The target is a WGR domain-containing protein from a Neisseriales bacterium, and the sequence used here may be a single domain of it. The binder is a nanobody (VHH) of 119 residues.

Target sequence: MIYMVNHQKQRFYWLSIQEDIFGQWCVVKVYGGLNNSHYREIWEACESRILASQRMFDIENVRRKRGYIYANTKTPEDYVLTPEIIN

Starting nanobody: QVQLQESGGGLVQSGGSLRLSCAASRNDIDWPDMGWYRQAPGNQRELVASIYANGITYYVDSVKGRFTISRDIAENTVYLQMNSLNPEDTAVYYCKGFTIVRPKPYHYWGKGTQVTVSS

Computed backbone of the complex, before any changes:
């Protein structure tokens, strides 16, 4: 899981690679404001884990160009407290 | 249930120092983003400082070099050391915690502590 922050805009961006309930590899995008509770969650299906990794890297690069910085270096598991609570 | 409790606010003369503390009630939550915000009368609440899980800190330009954010993970506490205070620093200071519990983002705010800097 990657956590990125834009301080000027007061926005966050979370990225992870997860399998959906059908076994498809997805880039999971969660983004919104830091000063409100509005957010969006998008599951982008990819044909493989390798393609999902490449897609996630591209998304990170666009965010970095827009002034987002990385705020974590922990593994994705460090931010998932209760993975059994799905759906 | 998560509670953030601030302490250390008060009245101080210009040029003085204060140290704010924020204790989180839960130590089983990994906090990727904790920080301090402030709100002066008539203004919007603004970010002051953040500390992230990777140890990176961020400060708004008006407090750089004067304020230091730090974290004691064992005590589950975040601190804001405020030096060289001036009257423009007068505000209510809020502790904020932010985390994501797949996939939902959670924002936690303290009740705030008043900081008043007299000239």
């Amino acid at each position: 899981m990657i956590y990125m922050v834009n301080h000027q805009k007061q926005r966050f961006y979370w990225l992870s690679i997860q399998e959906d309930i059908f076994g498809q590899w997805c880039v999971v995008k969660v983004y919104g404001g830091l000063n409100n509770s509005h957010y969006r969650e998008i599951w982008e299906a990819c044909e493989s884990r390798i393609l999902a990794s490449q897609r996630m890297f591209d998304i990170e690069n666009v965010r970095r160009k827009r002034g987002y910085i990385y705020a974590n270096t922990k593994t994705p598991e460090d931010y998932v407290l209760t993975p059994e609570i799905i759906n | 249930q998560v509670q953030l409790q601030e302490s250390g606010g008060g009245l101080v003369q210009s040029g003085g120092s204060l140290r704010l503390s924020c204790a989180a009630s839960r130590n089983d939550i990994d906090w990727p983003d904790m920080g301090w915000y402030r709100q002066a009368p008539g203004n919007q609440r603004e970010l002051v400082a953040s500390i992230y899980a990777n140890g990176i800190t961020y400060y708004v330009d008006s407090v750089k070099g004067r304020f230091t954010i730090s974290r004691d993970i064992a005590e589950n506490t975040v601190y804001l050391q405020m030096n060289s205070l001036n009257p423009e620093d007068t505000a209510v200071y809020y502790c904020k915690g932010f985390t994501i519990v797949r996939p939902k983002p959670y924002h936690y705010w303290g009740k705030g502590t008043q900081v008043t800097v007299s000239s």

The site spans strands bearing the target's aromatic Y3, F12, W14 and Y39, together with loops that include H7, L34 to S37, and I69 to N72. Numbering runs sequentially along each chain rather than by an antibody scheme. All structures and binding outcomes here are computational predictions, and none has been measured.

In the starting design, the nanobody's CDR1 lies against target Y3, CDR2 meets target H7, A71 and N72, and CDR3 reaches across the aromatic residues to target L34 and N36. Each candidate makes one or two replacements in the best design so far, called the incumbent, and is compared with it.

The first candidate combines P32→L in CDR1 with P103→S in CDR3. Versus the incumbent, it is probably the stronger binder. Binder P32 rests on target Y3, whereas L32 has no stable partner, and position 103 trades target E41 for W14. The nanobody shifts, bringing its I100 against target Y3 and its H107 against target S37, while its N54 leaves target N72. Removing the rigid prolines may let the loops settle better, though neither replacement can be credited alone. Both are carried forward.

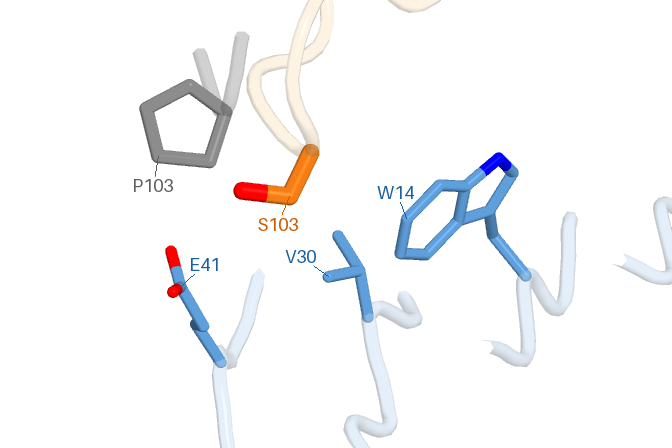
P103→S near target W14, V30 and E41, with the old side chain in gray, the new one in orange and target residues in blue. In every panel, a dashed line is a polar contact in that particular model; the text goes by what most predictions agree on, which may be fewer bonds.

The next candidate makes F98→L and R102→N, both in CDR3. It is predicted to bind far more loosely, and no reliable complex emerges. In the incumbent, F98 nestles among target Y3, F12 and L34, while R102 only grazes target Y79. The phenylalanine is the likelier loss, but the pair cannot establish that.

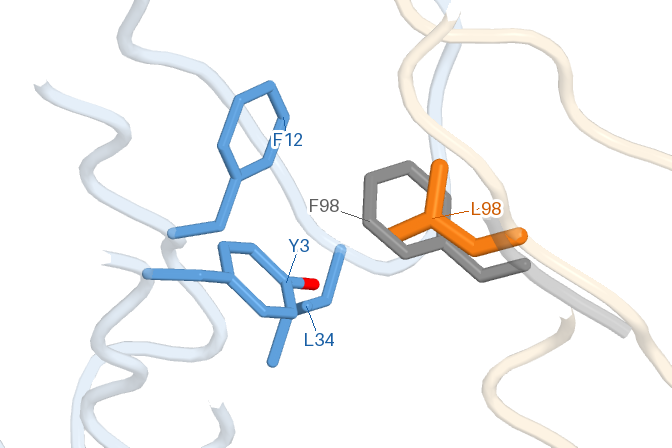
F98→L beside target Y3, F12 and L34.

Grafting F98→L alone onto the incumbent greatly loosens its predicted grip, again leaving the binding mode uncertain. This replacement is therefore enough to do the damage. Leucine is hydrophobic, but it is smaller than phenylalanine and lacks a flat ring, so it probably cannot fill the space among target Y3, F12 and L34.

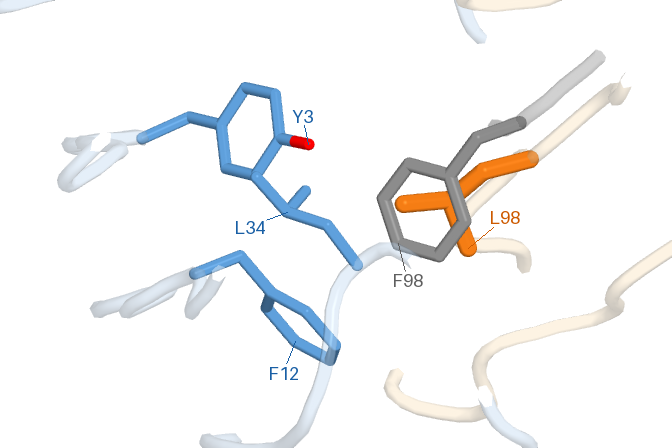
The single replacement F98→L, with target Y3, F12 and L34.

Once D33→R is introduced in CDR1, the predicted interaction weakens sharply. The incumbent's D33 forms a hydrogen bond with target Y3, and the variant has no dependable placement. Arginine reverses the charge and adds considerable length, either of which may be unwelcome so close to the tyrosine.

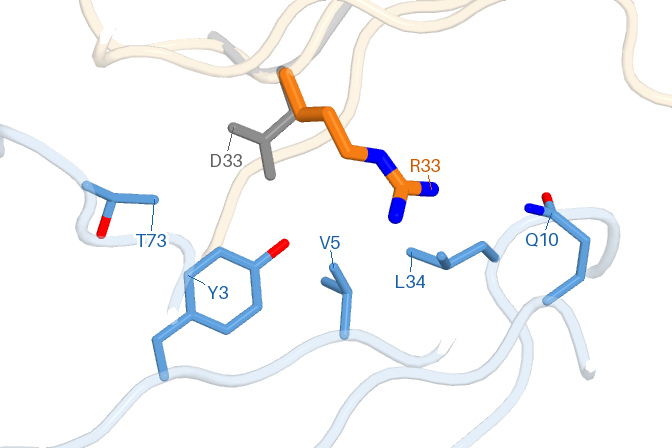
D33→R, laid onto the incumbent's pose, among target Y3, V5, Q10, L34 and T73.

For V101→A with H107→G in CDR3, the computed verdict is much worse binding. Binder V101 touches target I86, while H107 lies against target L34 and S37 and hydrogen-bonds to the backbone of target N36. Trimming both side chains removes packing surface and a polar anchor, and glycine may also slacken the loop. The model finds no convincing complex, and the shares of blame are unknown.

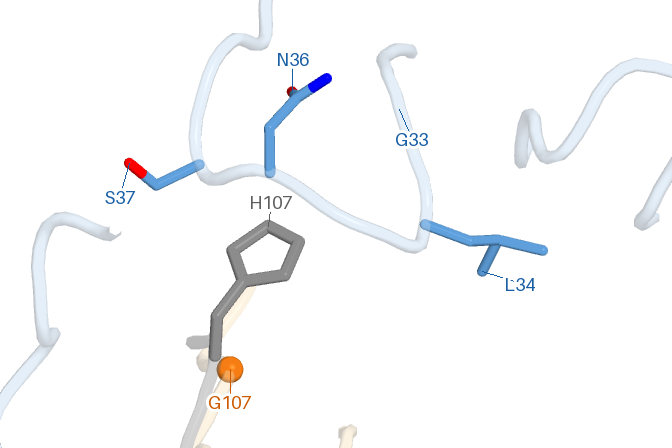
H107→G beside target G33, L34, N36 and S37.

Versus the incumbent, the CDR2 variant Y52→N is probably a much stronger binder. Binder Y52 packs against target V5, H7 and A71 and hydrogen-bonds to H7, yet N52 makes no lasting contact. The nanobody repositions: its framework R45 forms hydrogen bonds with target N35, its R102 meets target E77, and its W109 leaves target N35. The local contacts do not explain the gain, although the bulky ring may have been obstructing a better overall fit. N52 joins the incumbent.

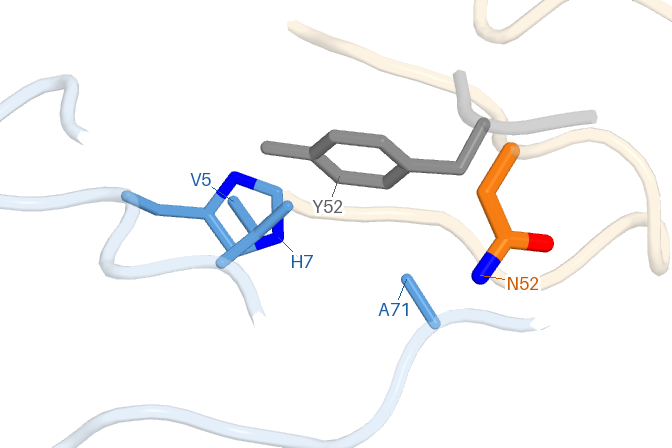
Y52→N near target V5, H7 and A71.

Another candidate pairs A53→G in CDR2 with T99→E in CDR3, and it is predicted to bind more loosely. Binder A53 only brushes target N72 and K74, and glycine keeps a faint touch on N72. Binder T99 packs against target T75 and hydrogen-bonds to it, whereas the longer, charged glutamate finds no regular partner. That loss may account for the decline, which new packing between binder D33 and target Y3 does not offset.

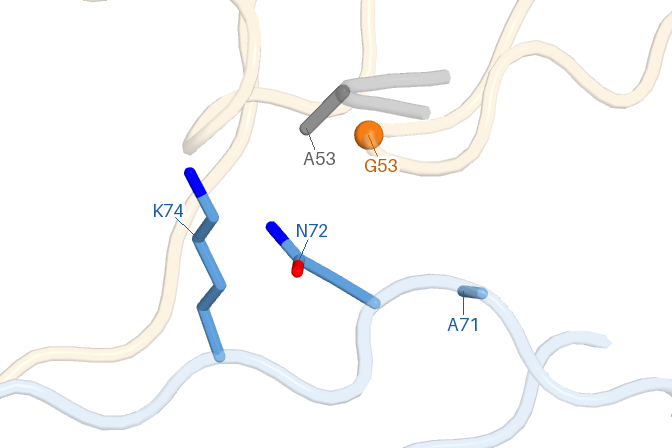
A53→G near target A71, N72 and K74.

Grafting D33→G in CDR1 and I56→E in CDR2 onto the incumbent improves its predicted grip. Glycine gives up the hydrogen bond to target Y3. Position 56, previously without a steady partner, now hydrogen-bonds to target H7 and packs against H7 and I69. Glutamate suits this spot, with a carboxylate for the histidine and a carbon stem for packing.

The nanobody moves again. Its L32 reaches target Y3, its N52 meets target A71, and its framework Y37 hydrogen-bonds to target N35. Meanwhile, binder D30 loses a salt bridge to target K74, and binder W31 leaves target K74 and P76. The individual contributions are unresolved, and both replacements are kept. Since position 33 can do without its hydrogen bond here, the earlier arginine probably suffered from its own bulk or charge.

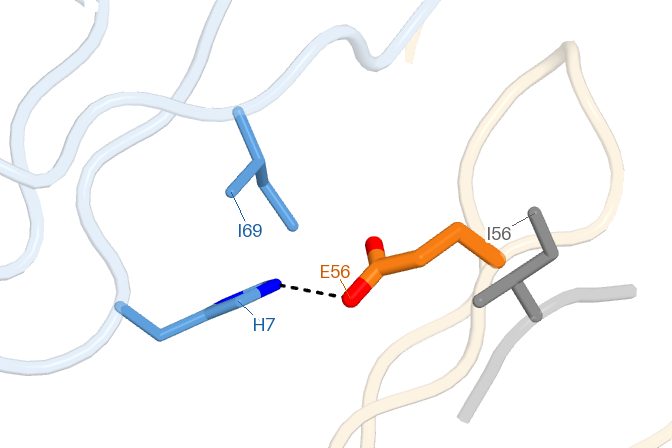
I56→E beside target H7 and I69.

Once E56→I in CDR2 and S103→G in CDR3 are introduced, the predicted interaction weakens greatly, with no trustworthy pose. Isoleucine cannot reproduce the hydrogen bond from E56 to target H7, and glycine lacks the side chain that S103 sets against target W14. The result fits a useful role for E56 but does not isolate it.

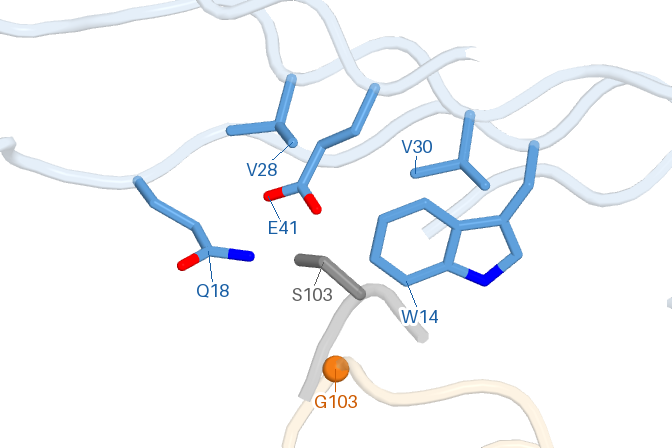
S103→G, laid onto the incumbent's pose, near target W14, Q18, V28, V30 and E41.

For N52→H with Y58→L in CDR2, the predicted verdict is much poorer binding. H52 keeps the asparagine's contact with target A71, adds target V5 and hydrogen-bonds to target Y3. L58 touches target H7, as the tyrosine does. Binder H107 gains target S37, but binder E56 loses its hydrogen bond to target H7. As with Y52, a ring at position 52 makes extra contacts in a less favored design, although here L58 may be responsible.

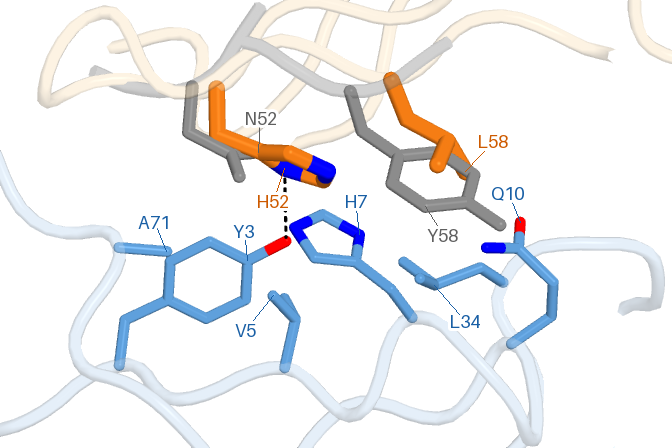
N52→H and Y58→L among target Y3, V5, H7, Q10, L34 and A71.

Versus the incumbent, a candidate with L32→I in CDR1 and Y58→L in CDR2 is probably far weaker. The model cannot place it with confidence. Isoleucine branches closer to the backbone than leucine, which may spoil the fit against target Y3, while L58 removes the aromatic ring beside target H7. Either could be responsible.

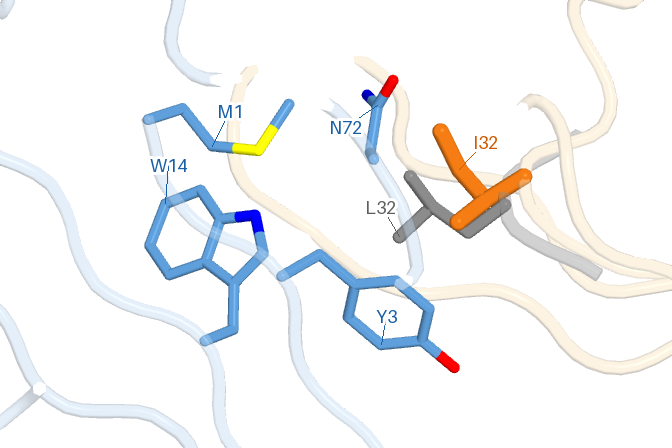
L32→I, laid onto the incumbent's pose, near target M1, Y3, W14 and N72.

With A53→V in CDR2 and S103→P in CDR3, the nanobody is expected to bind far more loosely, and its position becomes uncertain. Binder A53 now forms a backbone-to-backbone hydrogen bond with target A71 and packs against target N72, a close approach that a branched valine could hinder. Proline restores the starting residue at 103 and may restrict the loop where serine meets target W14.

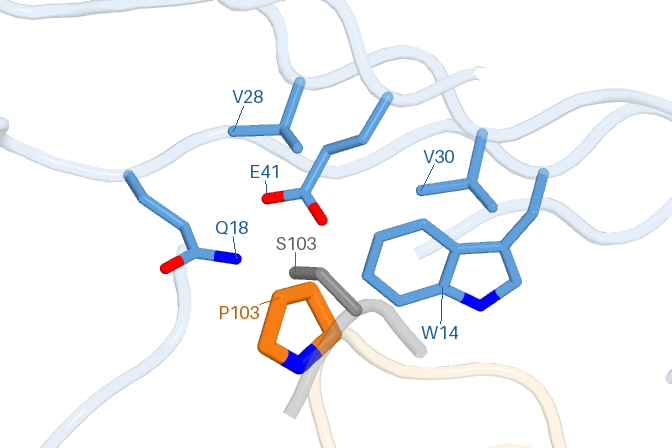
S103→P near target W14, Q18, V28, V30 and E41.

Grafting Y58→L in CDR2 and P105→I in CDR3 onto the incumbent greatly loosens its modelled grip, and no credible complex results. Binder P105 fits against target F12 and Y39, and isoleucine lacks both its compact ring and its backbone constraint. Every candidate containing L58 has fared badly, which casts suspicion on losing the tyrosine at target H7, but each has carried a second replacement.

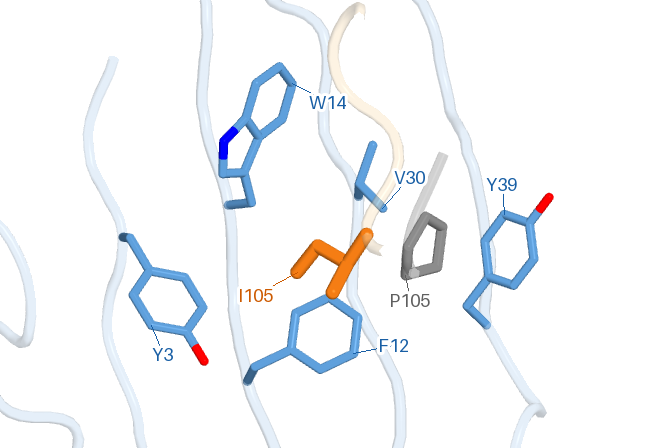
P105→I, laid onto the incumbent's pose, among target Y3, F12, W14, V30 and Y39.

Once A53→I and N54→T are introduced in CDR2, the predicted interaction weakens severely and no pose is well supported. Alongside the backbone bond from binder A53 to target A71, binder N54 hydrogen-bonds to the backbone of target Y70 and packs against A71 and N72. Adjacent branched side chains may crowd this close meeting of loops, and threonine has less reach than asparagine.

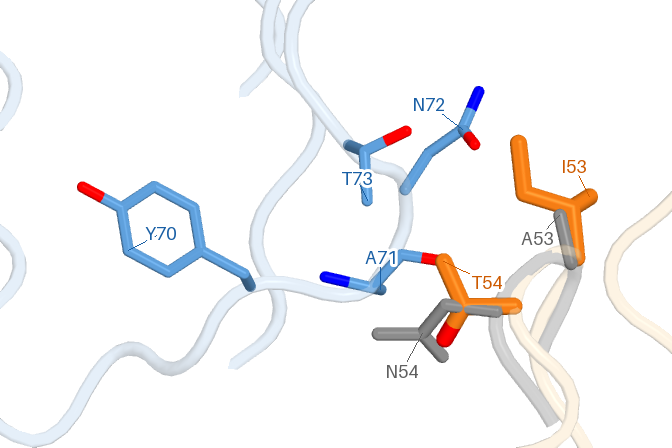
A53→I and N54→T, laid onto the incumbent's pose, beside target Y70, A71, N72 and T73.

For L32→G alone in CDR1, the computed verdict is far worse binding, without a settled pose. Glycine removes the side chain that packs against target Y3 and, next to binder G33, may make the loop too flexible. Leucine thus matters in this incumbent, although it had no stable contact when first introduced.

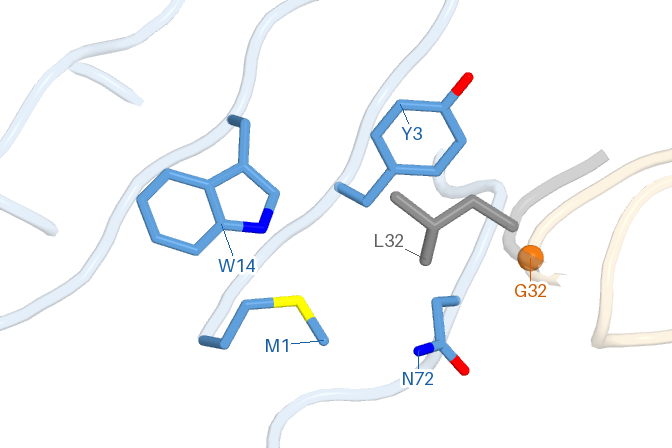
L32→G, laid onto the incumbent's pose, near target M1, Y3, W14 and N72.

Versus the incumbent, the variant with N54→Y in CDR2 and F98→W in CDR3 is probably a much weaker binder. No reliable arrangement is found. Tyrosine replaces the small amide that bonds to the backbone of target Y70, and tryptophan may overfill the space among target Y3, F12 and L34. Both add bulk, and their effects cannot be separated.

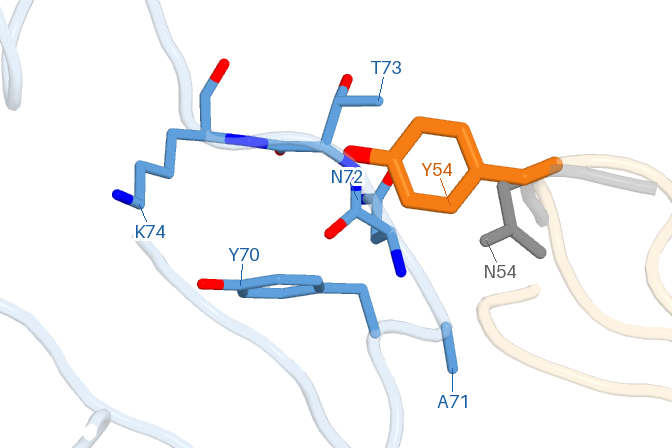
N54→Y, laid onto the incumbent's pose, beside target Y70, A71, N72, T73 and K74.

Combining L32→H in CDR1 with Y58→I in CDR2 is predicted to make binding far looser, leaving the complex poorly defined. Histidine puts a polar ring where leucine packs against target Y3, and isoleucine removes the ring next to target H7. Either change could disturb the packing.

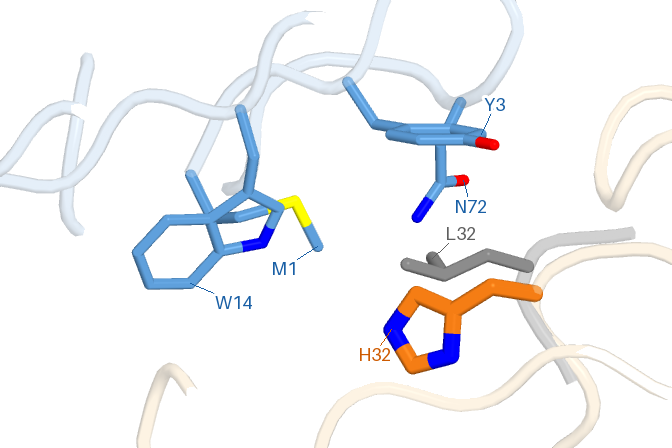
L32→H, laid onto the incumbent's pose, near target M1, Y3, W14 and N72.

Grafting E56→D in CDR2 and F98→L in CDR3 onto the incumbent greatly loosens its predicted grip, with no convincing placement. Aspartate keeps the charge but may be too short to reach target H7 and I69. However, L98 alone already proved disruptive in an earlier incumbent, presumably by underfilling the space at target Y3, F12 and L34, so this candidate says little about aspartate.

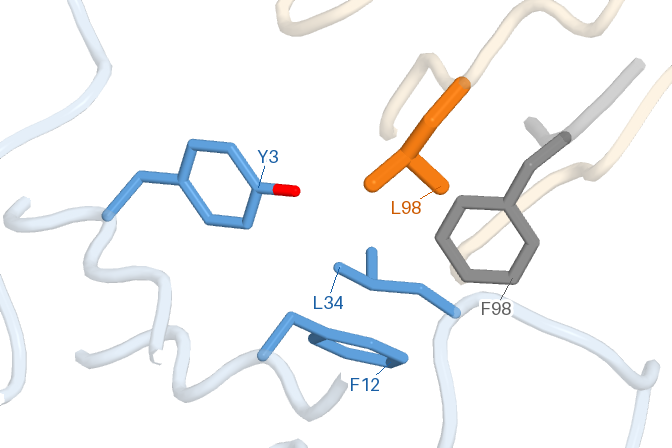
F98→L, from the candidate also carrying E56→D, beside target Y3, F12 and L34.

The best design overall carries P32→L, D33→G, Y52→N, I56→E and P103→S. It is predicted to bind far better than the starting nanobody, and its interface is modelled with confidence.

Final nanobody: QVQLQESGGGLVQSGGSLRLSCAASRNDIDWLGMGWYRQAPGNQRELVASINANGETYYVDSVKGRFTISRDIAENTVYLQMNSLNPEDTAVYYCKGFTIVRSKPYHYWGKGTQVTVSS

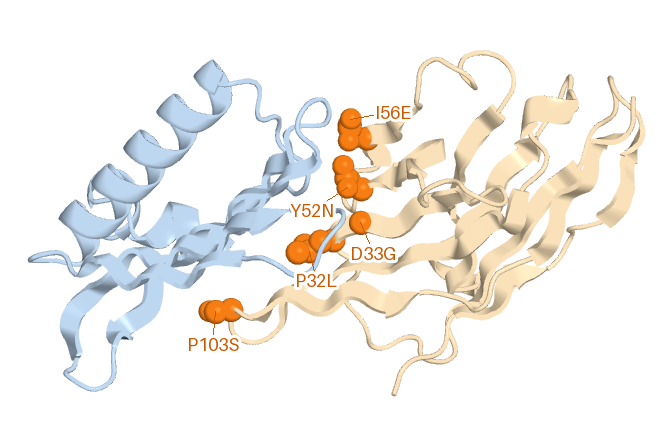
The whole final complex, with the target in pale blue, the binder in pale orange and side chains that differ from the start as orange spheres.

Against this target, the predictions favor closely fitted packing on the aromatic strands. The clearest preferences are for phenylalanine at binder position 98, among target Y3, F12 and L34, and leucine at 32, against target Y3. The binder's I100, S103 and P105 extend this cover over target F12, W14 and Y39.

Around that core, the favored design uses polar side chains of suitable reach. Binder E56 hydrogen-bonds to target H7, with binder Y58 packed alongside, and compact residues at 52 to 54 let CDR2 approach the backbone of target Y70 and A71. Binder Y37, K96 and H107 hydrogen-bond to the target loop from L34 to N36, and binder K104 forms a salt bridge with target E41.

Single replacements argue against leucine at 98, glycine at 32, arginine at 33 and tyrosine at 52. Paired replacements suggest, less firmly, avoiding bulk at 53 and 54 and keeping E56, Y58, S103, P105 and H107. Throughout, the predictions favor side chains that suit the fit of the whole nanobody, even when a larger residue would touch more of the target.